Side-chain swaps in a minibinder against a ferritin/DPS domain-containing protein

Target sequence: MSKELEKKLNLYLANQLVDYVKKHNLHWNLKGSHFFTLHAKLEELYEEAGDILDEVAERILALGGNPVSNMKEALSIATIKELENGPKSTDQTIKALISDTDYWIKDSKEIAELADKEGDSVTNDMFNGYTKAYQKLAWMLKAYVS

Starting binder, 81 residues: GNNEKIYLLAILDKSGKIEMAFELPPGERSEEAAEERKARFEEYSDEFDFKVLGPFTSEELAEIEENPYEQVRIIQEIINQ

Predicted starting complex, target first:
């Protein structure tokens, strides 16, 4: 595994750790009614973030790397921005999800491409799968705002 | 006001399970307007099915809102009618 791939995987992992908490923030603080499945959807999304962060951490280990595994270091690396405590409207929630999901698509594609160049078909396959899942989510969220 | 007719757009997976359901905005408070919005997304029907639900009153939707843990079940029952 190249140093570049390890760095990108750890950034992705750090962002998933932050995102796991961010989706809980949205789930707990959602105040609004115009999206009748959003509370349950947010639970699905943070459970998925939990699954993905574990898969990425274990992939880094399988490749002989060192996954970020504490919040101090995750926060120092991450580019996903936390939210303040307190109420979130449905519109605020959907806009935050769309913005972050656009990031997930971009970075998942970049990691898949780098893994392919390095002959790492397993990491490539993982991140193509994440790309597909986030594209499906982005499409559904954009149906709300259009 | 006279905005008592409220419609939801439901997005379903291909098994018929709900993925999302959300309230259509005030400008889409007729069945015709709701079907027009639905039609804009049918070109994506390879992965999803779409259903217009309603009309609802504000009071009916408020009752669903009071039960956040039951919302998915209630909306799924409406879809399955």
């Amino acid at each position: 595994m190249s140093k570049e791939l390890e760095k990108k995987l750890n950034l992705y992992l750090a962002n998933q750790l932050v995102d796991y908490v961010k989706k809980h923030n949205l789930h707990w603080n959602l105040k609004g009614s115009h999206f009748f499945t959003l509370h349950a959807k947010l639970e699905e999304l943070y459970e998925e973030a939990g699954d993905i962060l574990d898969e990425v951490a274990e992939r880094i280990l399988a490749l002989g790397g060192n996954p970020v595994s504490n919040m101090k270091e995750a926060l120092s690396i991450a580019t996903i921005k936390e939210l303040e405590n307190g109420p979130k409207s449905t519109d605020q929630t959907i806009k935050a999800l769309i913005s972050d999901t656009d990031y997930w698509i971009k970075d998942s594609k970049e990691i898949a491409e780098l893994a392919d160049k390095e002959g790492d078909s397993v990491t490539n396959d993982m991140f193509n799968g994440y790309t597909k899942a986030y594209q499906k989510l982005a499409w559904m969220l954009k149906a709300y705002v259009s | 006001g006279n905005n008592e007719k409220i419609y939801l757009l439901a997005i379903l997976d291909k098994s018929g399970k709900i993925e999302m359901a959300f309230e259509l905005p005030p400008g889409e408070r007729s069945e015709e307007a709701a079907e027009e919005r639905k039609a804009r997304f049918e070109e994506y029907s390879d992965e999803f099915d779409f259903k217009v639900l309603g009309p609802f009153t504000s009071e009916e939707l408020a009752e669903i809102e009071e039960n956040p843990y039951e919302q998915v079940r209630i909306i799924q029952e409406i879809i399955n009618q």

The site on the target has two parts. One runs from S33 to E44, where a loop carrying H34, F35, F36 and T37 leads into a helix. The other is a helical face bearing K136, W139, M140, A143 and Y144. The starting binder lays its second strand along the loop, with backbone hydrogen bonds from its A21 and E23 to target F36 and H34. Binder L8 and residues of the second and third helices surround target F36, while binder I11, F41, Y44, F48 and F50 gather around target W139.

All structures and binding effects here are computed, and none has been measured experimentally. Each candidate is made from, and compared with, the best design so far, called the template.

Candidate 1 is Y44E+E65R, and the predicted effect is positive. In the binder's first helix, Y44 rests against target W139, whereas the glutamate only grazes that ring. In the second helix, R65 keeps the contact that E65 has with target F36 but gives up target S33. Elsewhere, binder S45 reaches W139, the backbone of binder E19 gains a hydrogen bond to target K41, and binder R37 loses its bond to the backbone of target A143. Arginine can lie favorably against an aromatic ring, which may help at F36, but neither swap can be credited alone. This design becomes the template.

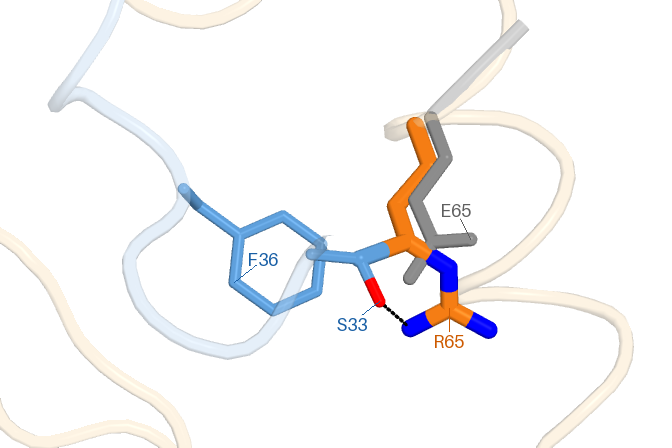
Binder swap E65R near target S33 and F36, with the old side chain in gray, the new one in orange and target residues in blue. Dashes in these pictures mark polar contacts in a single prediction; the description keeps to bonds found in a majority of the models.

Candidate 2, R40K+E44L, is predicted to impair binding severely. Binder R40, in the first helix, only brushes target S146, and the lysine has no lasting contact. L44 sits more fully against target W139 than the glutamate does, but binder F41 loses that ring, and the bond from the E19 backbone to target K41 disappears. The leucine may be competing with F41 for the tryptophan, though a cost from R40K cannot be excluded. The template stays.

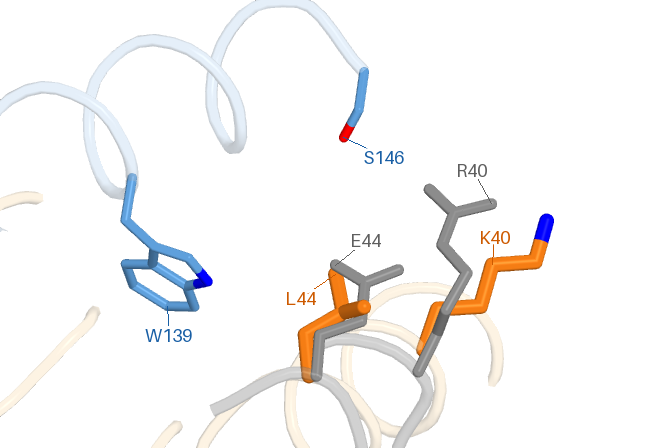
Binder swaps E44L and R40K with target W139 and S146.

Candidate 3 carries V72Q, which is predicted to be deleterious. V72, in the binder's third helix, lies against target T37, and the longer glutamine touches both T37 and A40. Binder K17 gains a salt bridge with target E44, while the E19 backbone loses its bond to target K41. The added contacts bring no net benefit, perhaps because a polar amide without a hydrogen-bond partner suits this spot less well than a compact nonpolar group. V72 is kept.

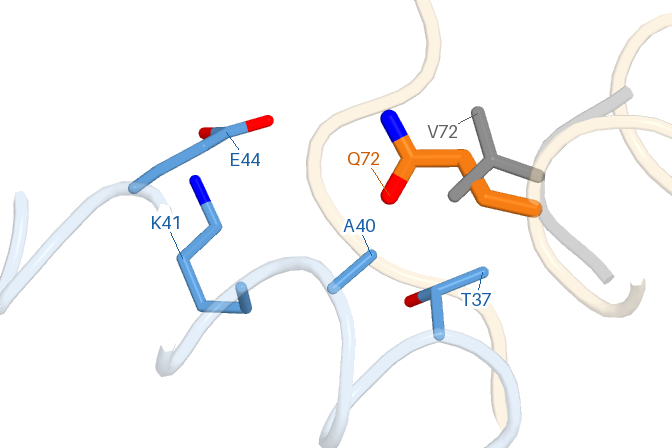
Binder swap V72Q with target T37, A40, K41 and E44.

For candidate 4, I11Y, the predicted effect is strongly negative. In the template, I11 extends from the binder's first strand to target M140. With tyrosine, the prediction cannot place the binder reliably, so there are no new contacts to interpret. A long, rigid ring with a hydroxyl tip probably fits poorly in the space that isoleucine fills. The swap is dropped.

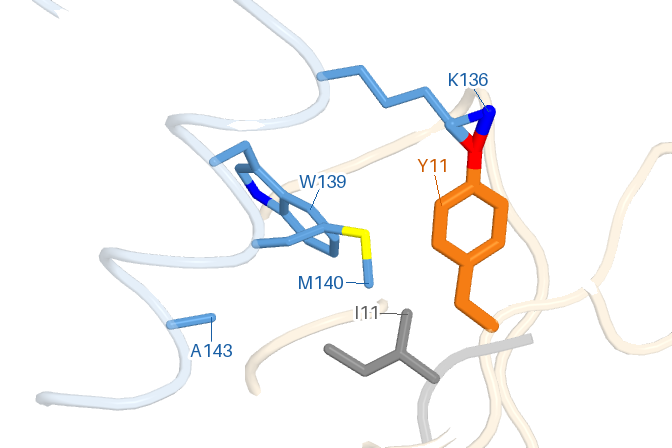
Binder swap I11Y with target K136, W139, M140 and A143.

Candidate 5, F22I+S45T, is predicted to improve binding. On the binder's second strand, F22 meets target F35 and Y144, whereas the isoleucine meets target A143. Loop position 45 stays against target W139 as threonine. Binder M20 now reaches target K41, and binder E44 hydrogen-bonds to W139. The E19 backbone trades its bond to K41 for one to target T37, binder A21 loses its own bond to T37, and E19 leaves target M140. Isoleucine favors strand geometry and threonine adds a methyl group near the tryptophan, so either could contribute. Both swaps enter the template.

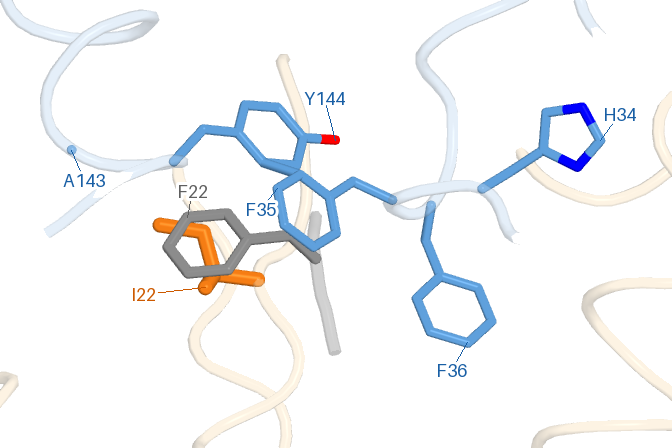
Binder swap F22I with target H34, F35, F36, A143 and Y144.

Candidate 6 is M20L, a swap predicted to be beneficial. Binder M20, on the second strand, lies against target L38, K41 and M140. Leucine keeps these neighbors and adds target F35, and binder E19 regains its contact with M140. This hollow between the two parts of the site is largely nonpolar, and a branched, less flexible side chain plausibly fills it more snugly than methionine. Here the predicted gain belongs to a single swap, and the template takes L20.

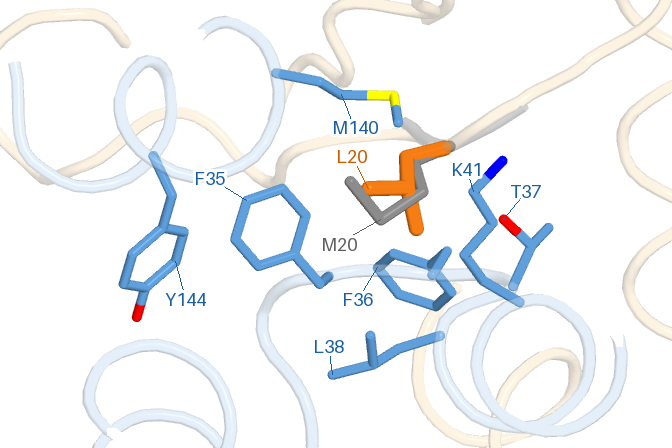
Binder swap M20L with target F35, F36, T37, L38, K41, M140 and Y144.

Candidate 7 combines I11K+E44K and is predicted to be highly deleterious. In the template, binder I11 touches target M140, and binder E44 both leans on and hydrogen-bonds to target W139. The variant has no dependable binding arrangement. Lysine at 11 would put a charge against a nonpolar surface, and lysine at 44 cannot accept a hydrogen bond from the indole NH. Either could be responsible, and neither is retained.

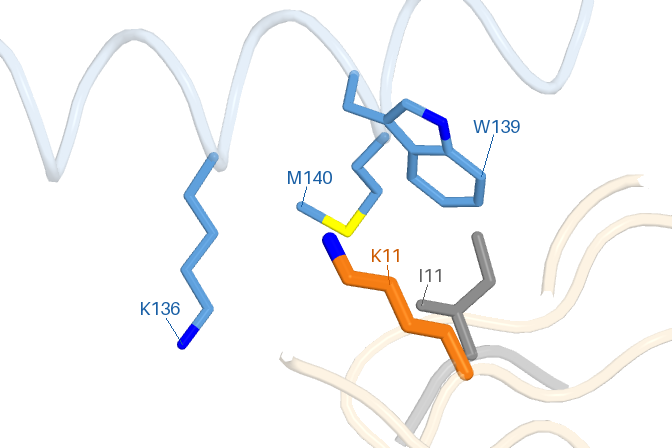
Binder swap I11K, with the variant laid onto the template's pose, beside target K136, W139 and M140.

With candidate 8, E19D, the predicted effect is sharply negative. Binder E19, on the second strand, forms a salt bridge with target K41, touches target M140 and sits near the like charge of target E44. Aspartate preserves all of this, but the backbone hydrogen bond to target T37 is lost. Being shorter by a methylene, it may have to pull the strand out of position to reach K41. Keeping the charge is evidently not enough, and E19 stays.

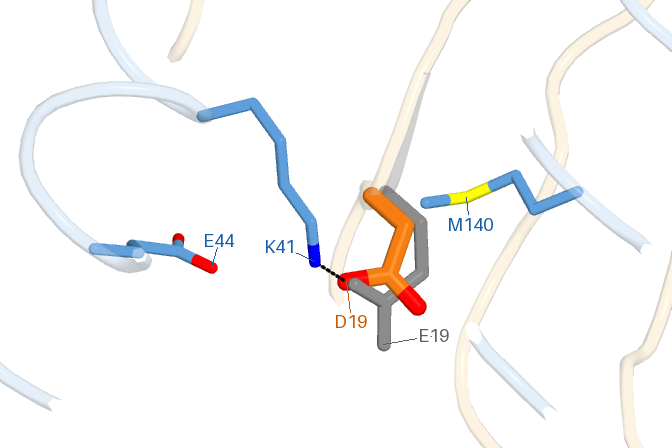
Binder swap E19D with target K41, E44 and M140.

Candidate 9, F50L, is predicted to impair binding greatly. F50 reaches from the binder's third strand to target W139, while leucine makes no persistent contact with the target. Although still hydrophobic, it appears to lack the reach and flat aromatic surface needed to enclose this side of the tryptophan. The template keeps F50.

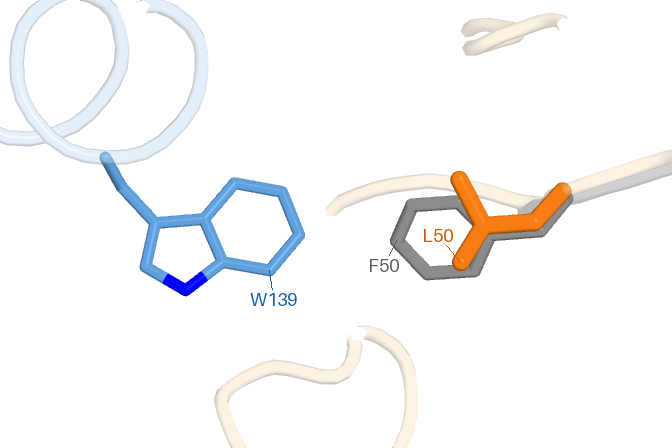
Binder swap F50L with target W139.

Candidate 10 is A21S+F48L, with a large negative predicted effect. Binder S21 retains the backbone pairing with target F36, adds contact with that residue and gains a backbone bond to target T37. In a binder loop, L48 touches target K136, W139 and M140, just as F48 does. However, binder E44 loses its hydrogen bond to W139, and binder E47 loses touch with K136. The smaller leucine may loosen this corner, but the contacts explain little of so large a drop, and serine may share the blame. Both swaps are discarded.

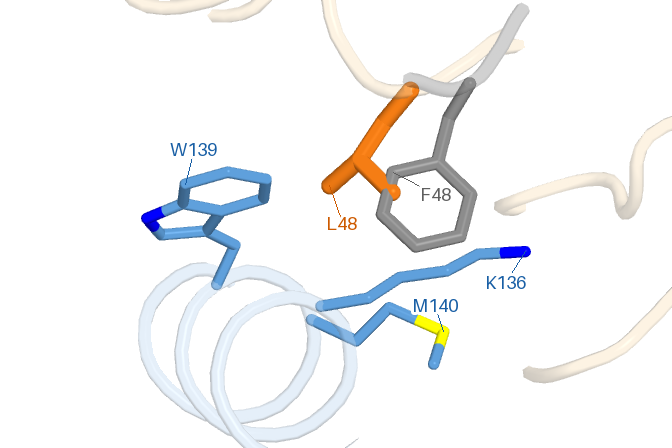
Binder swap F48L with target K136, W139 and M140.

Candidate 11, I64F, is predicted to impair binding. Position 64, in the binder's second helix, lies against target F36 with either side chain, so the contacts do not account for the result. One possibility is that the larger ring crowds a pocket already lined by binder L8, L61 and R65. I64 remains.

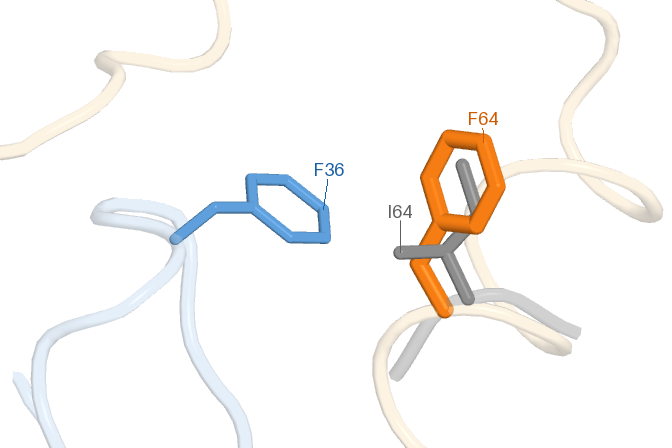
Binder swap I64F with target F36.

For candidate 12, E23K+R65T, the prediction is a strongly deleterious effect. Binder E23 holds target H34 through backbone pairing, a further hydrogen bond and close packing. Lysine loses all of these and touches target F36 instead. Binder T65 keeps F36 but gives up target S33, which R65 reaches in the current template. Binder R37 gains a hydrogen bond to target S146, while the E19 backbone loses its bond to target T37. Unfastening this end of the strand is a likely cause, though the swaps are not tested separately. The template is unchanged.

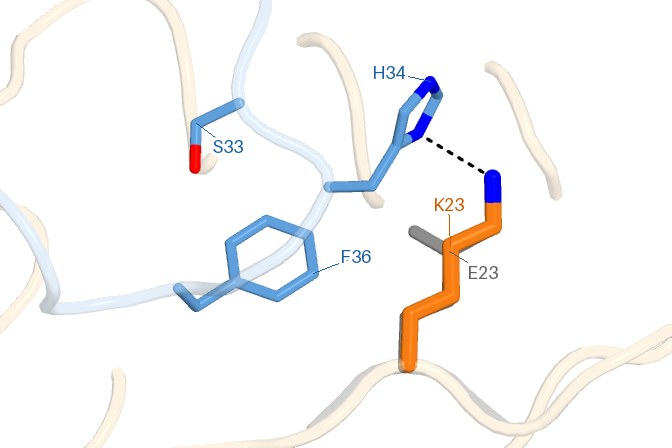
Binder swap E23K with target S33, H34 and F36.

Candidate 13, L8M+E19R, is also predicted to impair binding severely. Methionine at 8, on the binder's first strand, touches target F36 as leucine does. R19 stays against target M140 and reverses the charge pairing, forming a salt bridge with target E44 while approaching the positive target K41. Its backbone bond to target T37 is lost, as are binder Q71's bond to the T37 backbone and binder E47's contact with target K136. The new salt bridge seems a poor exchange, although L8M may also contribute. Neither swap is carried forward.

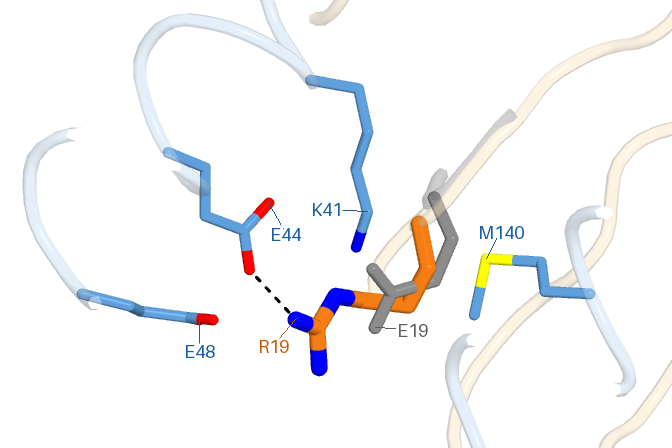
Binder swap E19R with target K41, E44, E48 and M140.

Candidate 14 pairs E23W+E47P, and its predicted effect is strongly negative. In the template, binder E23 is bonded to target H34, and binder loop residue E47 touches target K136. No trustworthy docked structure emerges for the variant. Tryptophan replaces a carboxylate with a bulky ring, and proline could reshape the loop that presents binder F48, so the cause remains open. The template stands.

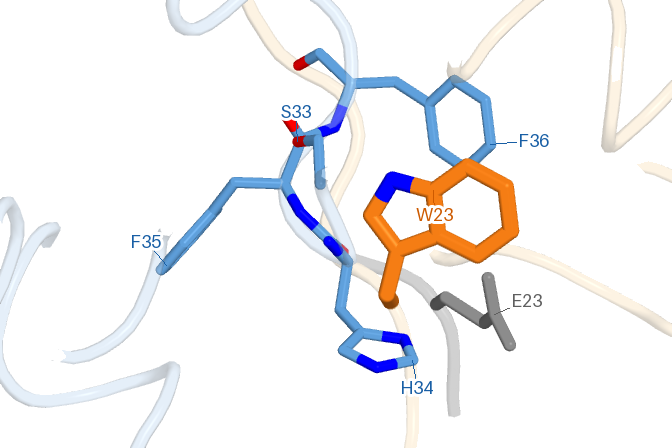
Binder swap E23W, with the variant laid onto the template's pose, beside target S33, H34, F35 and F36.

Candidate 15, E44I+R65I, is predicted to be very deleterious. Binder I44 still rests on target W139, but its side chain cannot form the glutamate's hydrogen bond. Binder I65 touches target S33 and F36, as the arginine does. The bond from the E19 backbone to target T37 and the contact of binder E47 with target K136 both vanish. Together with candidate 2, this hints that position 44 gains little from a nonpolar side chain, although both candidates include a second swap. Binder E44 and R65 are retained.

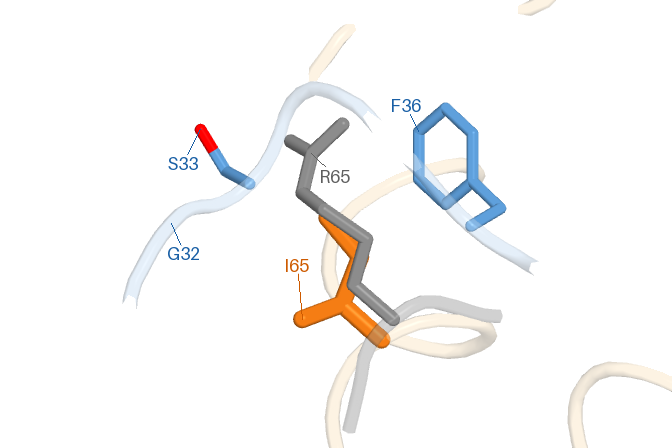
Binder swap R65I with target G32, S33 and F36.

In candidate 16, T45I+F48E, the swaps are predicted to impair binding substantially. In the template, binder T45 touches target W139, and binder F48 spans target K136, W139 and M140. The variant's position on the target is too uncertain to read contacts from. Glutamate at 48 might pair with K136, but it would replace an aromatic ring with a charge against the tryptophan and methionine. That is a plausible cause, with the share of T45I unknown. Both are set aside.

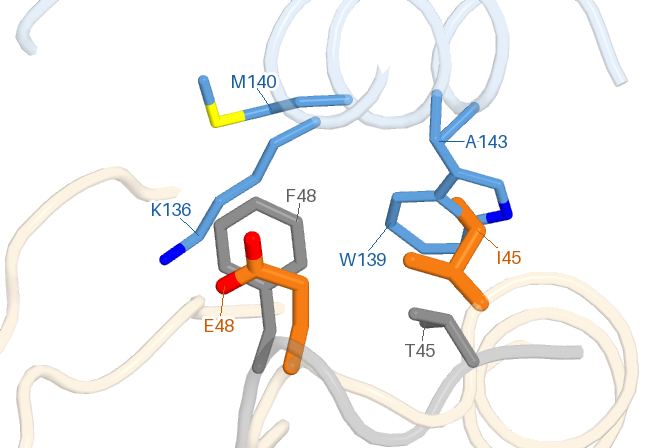
Binder swaps F48E and T45I, with the variant laid onto the template's pose, beside target K136, W139, M140 and A143.

Candidate 17 is L8F+L20V, and the predicted effect is large and negative. In the template, binder L8 borders target F36, and binder L20 nestles among target F35, L38, K41 and M140. The variant settles into no reliable complex. Phenylalanine may overfill the space beside F36, and valine may be too short for the hollow that leucine and methionine both reach into. The template keeps both leucines.

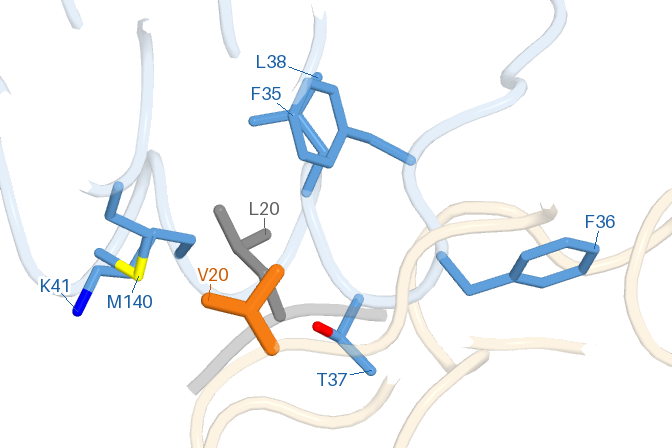
Binder swap L20V, with the variant laid onto the template's pose, beside target F35, F36, T37, L38, K41 and M140.

The best design overall is candidate 6, which differs from the start by M20L+F22I+Y44E+S45T+E65R. It is predicted to improve binding greatly over the starting binder, and its interface is modelled with confidence.

Final sequence: GNNEKIYLLAILDKSGKIELAIELPPGERSEEAAEERKARFEEETDEFDFKVLGPFTSEELAEIRENPYEQVRIIQEIINQ

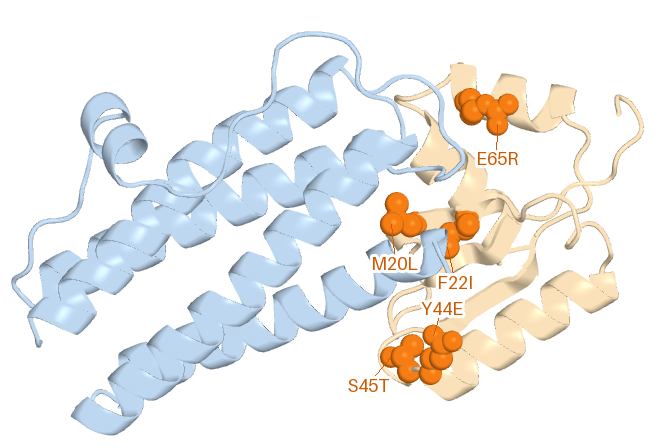
The whole final complex, with the target in pale blue, the binder in pale orange and the side chains that differ from the start as orange spheres.

Against this target, the predictions favor a binder strand paired with the loop from H34 to T37. Binder A21 and E23 supply the backbone pairing, with glutamate at 23 also holding target H34. Position 19 does best as glutamate, which reaches target K41 while its backbone bonds to T37. Leucine is preferred to methionine at 20, amid target F35, L38, K41 and M140, and I22 covers target F35, A143 and Y144 in the final model.

On either side of that strand, the predictions favor closely fitted pockets for two target rings. Target W139 is enclosed by binder F41, F48 and F50, with T45 and a hydrogen-bonding E44 alongside and a nonpolar I11 against neighboring target M140. Target F36 is held by binder L8, L61, I64 and R65, with V72 and I75 on target T37. The support for the binder residues at 8, 21, 22, 23, 44, 45, 48 and 65 comes from paired swaps and is less specific, and positions 41, 61 and 75 are untested.

The single swaps argue against aromatic bulk at binder positions 11 and 64, a shorter acid at 19, leucine in place of the ring at 50, and glutamine at 72. The paired swaps also caution against positive charge at 19 or 23 and against any charge at 11 or 48. An extra contact or salt bridge does not by itself bring a predicted gain, and the better prospect is a side chain that fits its space while leaving the strand's hydrogen bonds intact.